# Tuning a nanobody against the ribonuclease P protein

The nanobody in this post covers a helix, the neighbouring strands and parts of nearby loops on the ribonuclease P protein component from Eubacteriales. The helix presents aromatic and polar side chains, while the strands offer a patch of small and branched hydrophobic ones.

Target sequence: MIGATVLEKINNKLVTLKKNKEFTFVYHRGKSCATRRMVLIYFKNRYGGIRSGFSVSKKVGKAVARNKVRRRMKECMREMLGEMTAQNANLIFVARACIAEATYSEIRKDMRYLLKKAGLLVPEKPGPTTGSGQLV

Starting nanobody: QVQLVEYGGGSVQAGGYLRLSCVASGSISGIIATGWYRQAPGKERELVASITSDGSTLYADSVKGRFTISRDNAKNTVYLQMNSLKPEDTAVYYCAAIKLGPLLTRYWGQGTQVTVSS

Predicted complex (target, then binder):
């Protein structure tokens, strides 16, 4: 987990996708997984760390509502950086309309699930007291 | 479930122009981006131009200023206007559509040949 620790130290800062070319590449080449509230599209790279984009369409609501969702997704992603593997990736989270009614906790749960499904989170450590099949 | 058909390929001399069309049919709701790729013999397929559902466009550096992508939503058609064609633009051009349903799915047309002679 050296890469994740380094990202935590260097980069409490979320690195975002900035150029249309970066978004377009992920749309065209990435893999996806989804919850009811959002889709994660991702492309695993050889270098460049984690770069994240957040797509929130007009179906979510008016500009204020869309910006709120975007900010919350960004903050959730920032919190996850310390739990991520060393795998470099470009990510796009695409919000579905129903995300407008979601709590912060629900958004965080979805994003964690999606990152885990994409193989981008460090596996949860097994419990040592249950390793022998004991009730523990 | 999305069908894409390309039209407008052909042969032209360098400096000429062509207009490609990509007509989408079937379950087209949820397409978030449509693009044109090209593949020359012995080369990897490369993205040439893309247009998103909100109208944002992207071009490969090699075609900027010469090619224009546009959309006619009433006809479910995406166009590639190709001006000032060069021999290195010779390739099979493919339409691709990116649909976001339960998951992300990509659809490809069968391709149309563009040949630019000196």

Residues are numbered sequentially along each chain, not by an antibody scheme. At the start, the binder's CDR1, CDR2 and framework meet the helix around target Tyr27 and His28, and CDR3 reaches across to the strands.

Every structure and every verdict on binding here comes from computation, not measurement. Each step makes one mutation in the running best, which changes only when the variant is predicted to improve on it.

## Leu103→Val

Suppose the binder carries Leu103→Val: does it become a poorer binder? Yes, it is predicted to. Leu103 in CDR3 rests against target Cys33, and with valine the complex cannot be modelled reliably. The shorter side chain may fail to reach the strand.

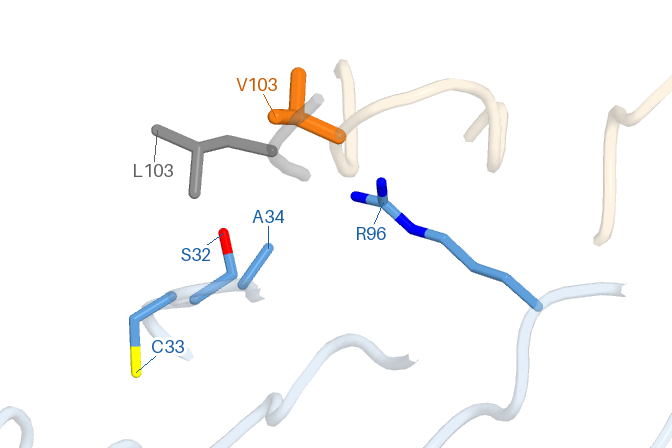
Leu103→Val, with the old side chain in gray, the new one in orange and target Ser32, Cys33, Ala34 and Arg96 in blue. These views use one predicted model apiece and draw its polar contacts as dashes; only those that persist from model to model count as bonds in the text.

## Leu58→Tyr

What's the likely effect of Leu58→Tyr? A large predicted gain in binding. Leu58 in CDR2 lies against target Lys21 and Thr24, and tyrosine keeps both contacts while adding Phe25. Its broad ring plausibly covers more of the helix and suits this aromatic neighbour. The variant becomes the running best.

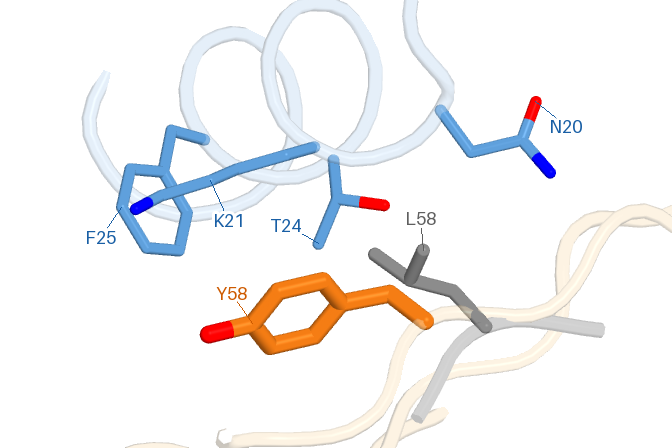
Leu58→Tyr beside target Lys21, Thr24 and Phe25.

## Ser50→Tyr

Should Ser50→Tyr go into affinity maturation? No, it is predicted to undermine binding severely. Ser50 in CDR2 touches target His28 and hydrogen-bonds to it, whereas the tyrosine variant finds no dependable placement. A site that fits serine probably lacks room for a ring.

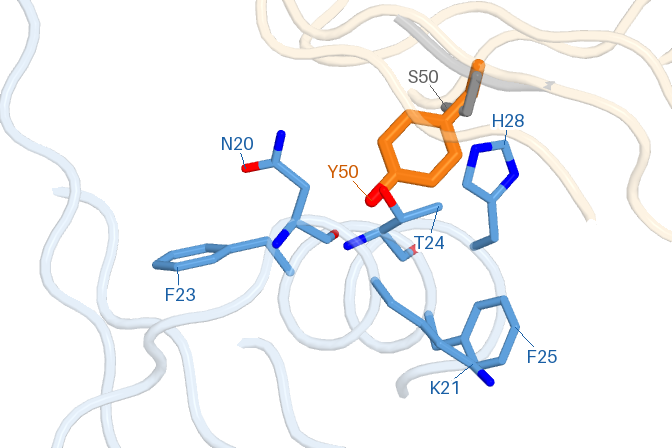
Ser50→Tyr laid onto the earlier pose, near target Thr24, Phe25 and His28.

## Arg106→Leu

Is Arg106→Leu worth synthesizing for tighter binding? No, it is expected to bind far worse. Arg106 in CDR3 hydrogen-bonds to the backbone of target Tyr27, His28 and Gly30, and leans on His28 and Arg29. Arginine suits the exposed carbonyls at a helix's end. Leucine's side chain cannot bond to them, which may be why this variant's pose is uncertain.

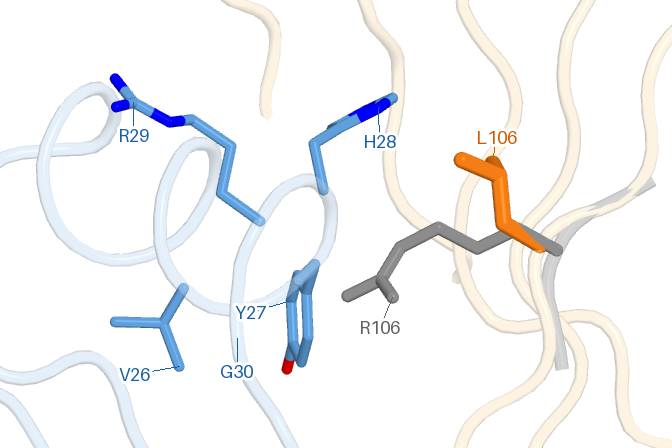
Arg106→Leu overlaid on the earlier pose, with target Tyr27, His28, Arg29 and Gly30.

## Tyr58→Arg

Would Tyr58→Arg make this a poorer binder? Yes, a much poorer one in the prediction. The mutation removes the ring that spans target Lys21, Thr24 and Phe25, and no trustworthy complex emerges. Both leucine and tyrosine fare better, so this spot seems to prefer a hydrophobic surface to a positive charge beside the target's lysine.

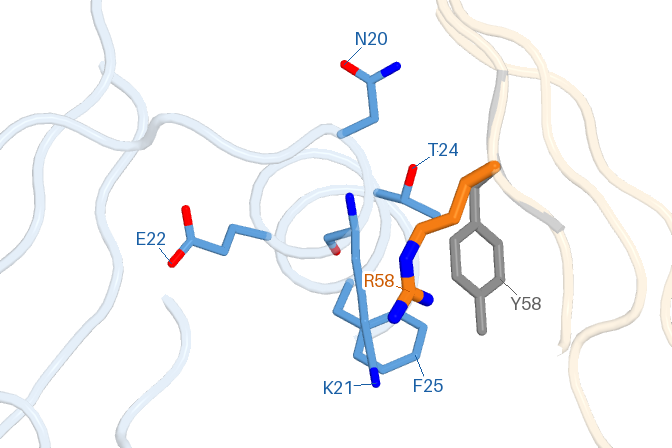
Tyr58→Arg placed on the earlier pose, near target Lys21, Thr24 and Phe25.

## Leu104→Tyr

What is Leu104→Tyr likely to do? Modelled binding falls sharply. Leu104 in CDR3 nestles against target Ile41 and makes a backbone hydrogen bond to target Ser32. With tyrosine, the binder's placement becomes doubtful. The larger ring may push the loop away from the strand.

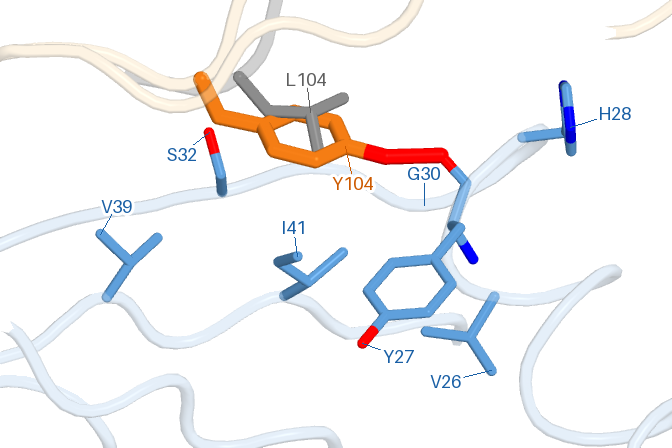
Leu104→Tyr among target Tyr27, Ser32, Val39 and Ile41.

## Arg106→Glu

Does Arg106→Glu belong in a maturation round? No, it is predicted to damage binding badly. Glutamate cannot donate arginine's hydrogen bonds to the backbone of target Tyr27, His28 and Gly30, and the variant has no convincing pose. With both a neutral and an acidic replacement faring poorly, the loss of those bonds is a likely common cause.

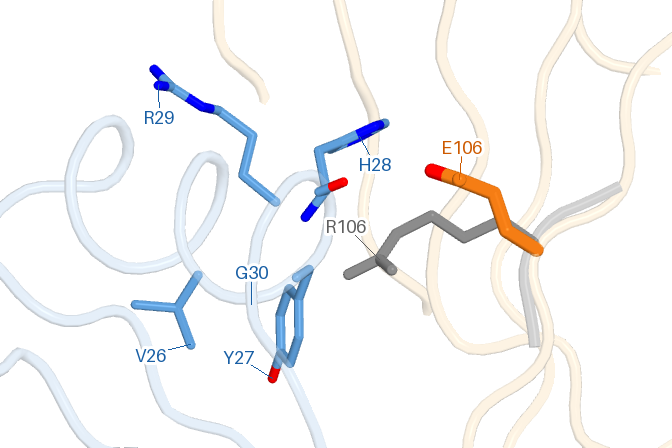
Arg106→Glu superimposed on the earlier pose, beside target Tyr27, His28, Arg29 and Gly30.

## Thr57→Ala

Is Thr57→Ala worth making if the goal is affinity? Probably not, as predicted binding is about the same. This CDR2 position keeps its backbone hydrogen bond to target Asn20 with either residue, suggesting that the threonine side chain adds little. The running best retains Thr57.

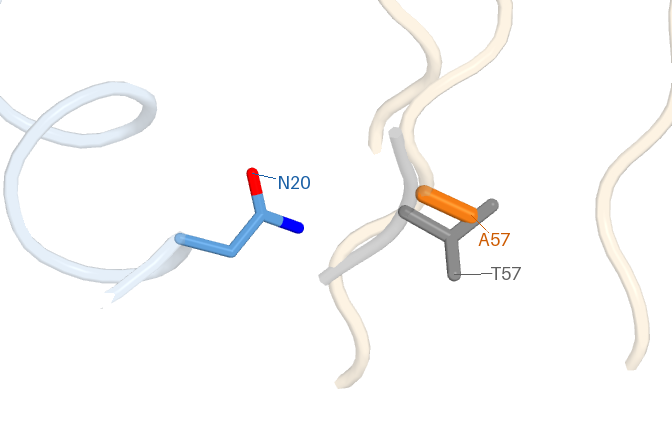
Thr57→Ala next to target Asn20.

## Thr105→Tyr

Suppose Thr105→Tyr is present: does binding suffer? Yes, according to the prediction. Neither residue at this CDR3 position makes lasting contact with the target, so local contacts do not explain the result. Elsewhere, binder Tyr58 loses touch with target Phe25, which could reflect an indirect shift.

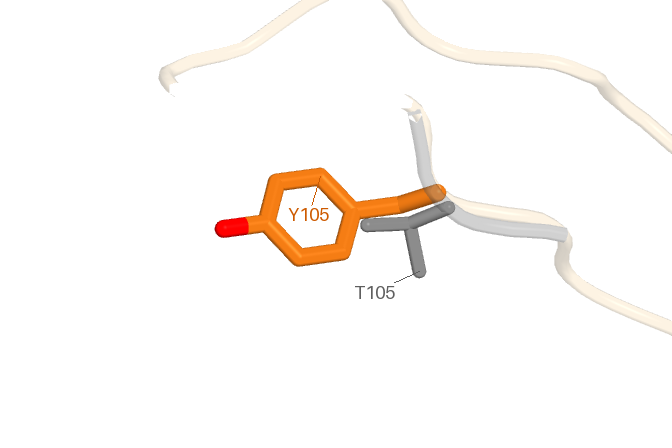
Thr105→Tyr, with no target residue close enough to be drawn.

## Pro102→Phe

What effect should we expect from Pro102→Phe? A gain in predicted binding. In the running best, Pro102 of CDR3 only grazes target Ala34, Val39 and Arg96. Phenylalanine settles against Ala34 and makes a backbone hydrogen bond to Arg96, a bond proline also has in the starting design. Better packing, a freer backbone or both may be responsible. Phe102 joins Tyr58 in the running best.

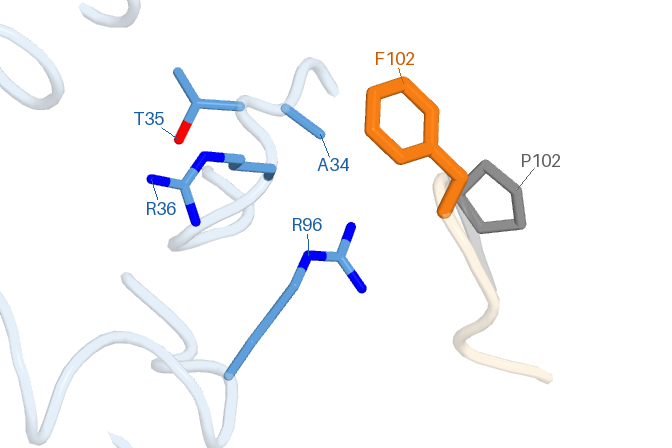
Pro102→Phe beside target Ala34, Thr35, Arg36 and Arg96.

## Thr52→Trp

Should maturation include Thr52→Trp? No, it weakens modelled binding. Thr52 in CDR2 sits against target Tyr27. Tryptophan keeps that contact and adds packing and a hydrogen bond with target Thr24, while binder Leu104 also reaches Tyr27. These added contacts do not account for the loss, though fitting so large a ring may carry a cost.

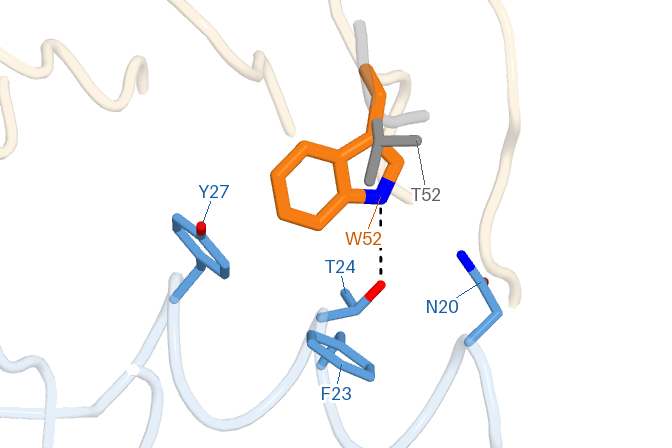
Thr52→Trp near target Thr24 and Tyr27.

## Gly35→Tyr

Is the Gly35→Tyr variant worth synthesizing? No, its predicted binding is far worse. Gly35 in CDR1 just brushes target His28, and with tyrosine the binder has no well-defined position. Glycine's value here may lie in the space it leaves for the target helix.

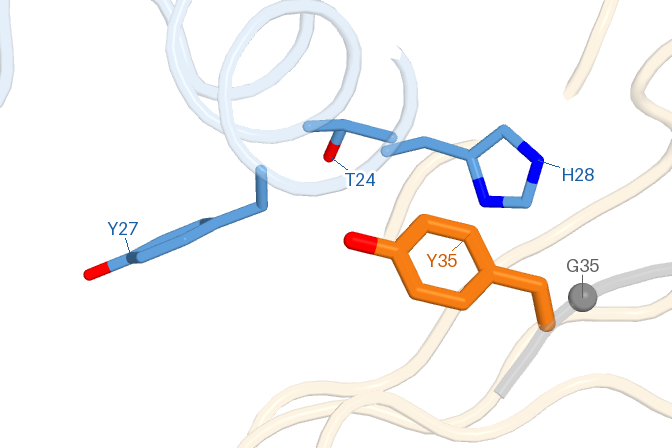
Gly35→Tyr with target Thr24, Tyr27 and His28.

## Gly101→Pro

With Gly101→Pro, would the nanobody bind less well? Yes, the computed loss is large. The backbone hydrogen bond from this CDR3 position to target Arg96 survives, but binder Leu103 loses its packing against target Ser32. Proline permits far fewer backbone shapes than glycine, so it may distort the loop.

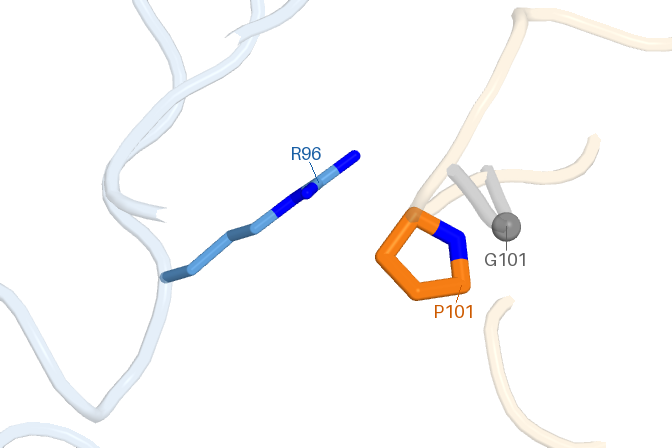
Gly101→Pro next to target Arg96.

## Ile32→Ser

What's the likely result of Ile32→Ser in the binder? A steep drop in predicted binding. Ile32 in CDR1 presses against target Tyr27, which serine hardly reaches. The small polar side chain probably leaves that aromatic ring without enough hydrophobic cover.

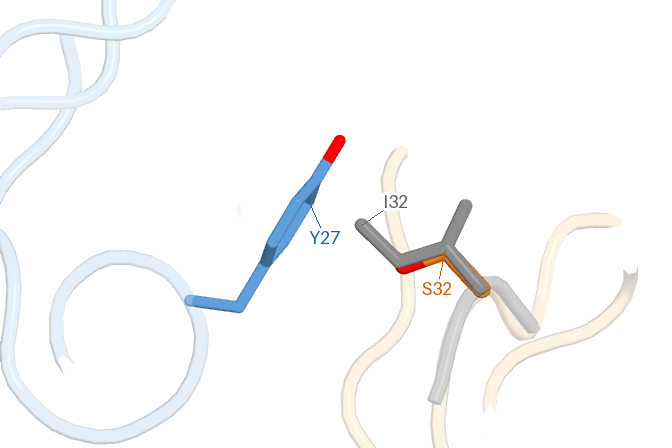
Binder Ile32→Ser beside target Tyr27.

## Ser50→Gln

Should Ser50→Gln be taken into affinity maturation? No, it is expected to cut binding heavily. Glutamine preserves serine's hydrogen bond and packing with target His28 and adds a bond to target Thr24, yet binder Tyr58 loses its contact with target Phe25. As with tyrosine at position 50, size is the likely problem: a longer side chain may nudge CDR2 out of place.

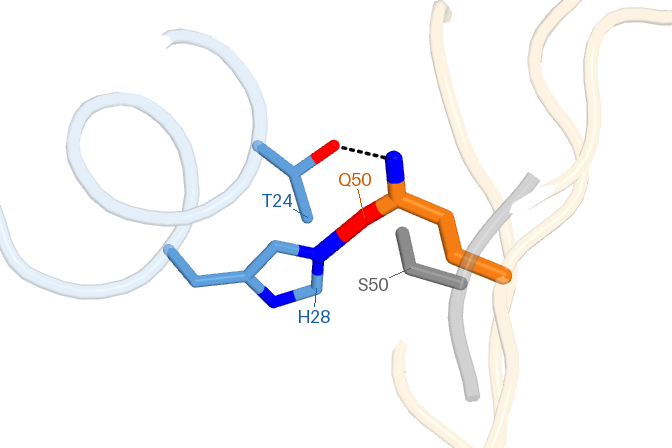
Ser50→Gln near target Thr24 and His28.

## The design with Leu58→Tyr + Pro102→Phe

The overall best carries Leu58→Tyr + Pro102→Phe. It is predicted to bind far better than the starting nanobody, and its interface is modelled with confidence.

Final sequence: QVQLVEYGGGSVQAGGYLRLSCVASGSISGIIATGWYRQAPGKERELVASITSDGSTYYADSVKGRFTISRDNAKNTVYLQMNSLKPEDTAVYYCAAIKLGFLLTRYWGQGTQVTVSS

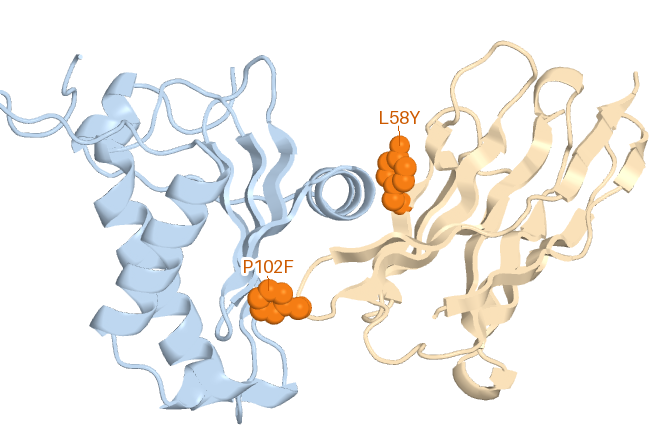
The whole complex, with the target in pale blue, the binder in pale orange and binder Tyr58 and Phe102 as orange spheres.

## What this target wants from a binder

On the helix, the predictions favor a close fit around target His28. Binder Tyr37 and a small Ser50 hydrogen-bond to it, Leu47 and Ile98 flank it, and Gly35 appears to leave it room. They also favor hydrophobic Ile32 against target Tyr27, aromatic Tyr58 reaching target Phe25, and Arg106 donating hydrogen bonds to the backbone at the helix's end.

On the strands, they favor a largely hydrophobic CDR3. Binder Leu100 covers target Val39 and Val94, while binder Phe102, Leu103 and Leu104 meet target Ala34, Cys33 and Ile41, respectively. Backbone hydrogen bonds tie the loop to target Ser32 and Arg96.

The predictions argue against extra bulk at binder positions 35, 50, 52, 104 and 105, smaller side chains at 32 and 103, arginine at 58, proline at 101 and the loss of Arg106. They favor added size where it extends packing without disturbing its neighbours, and an extra hydrogen bond alone is no guarantee of a gain.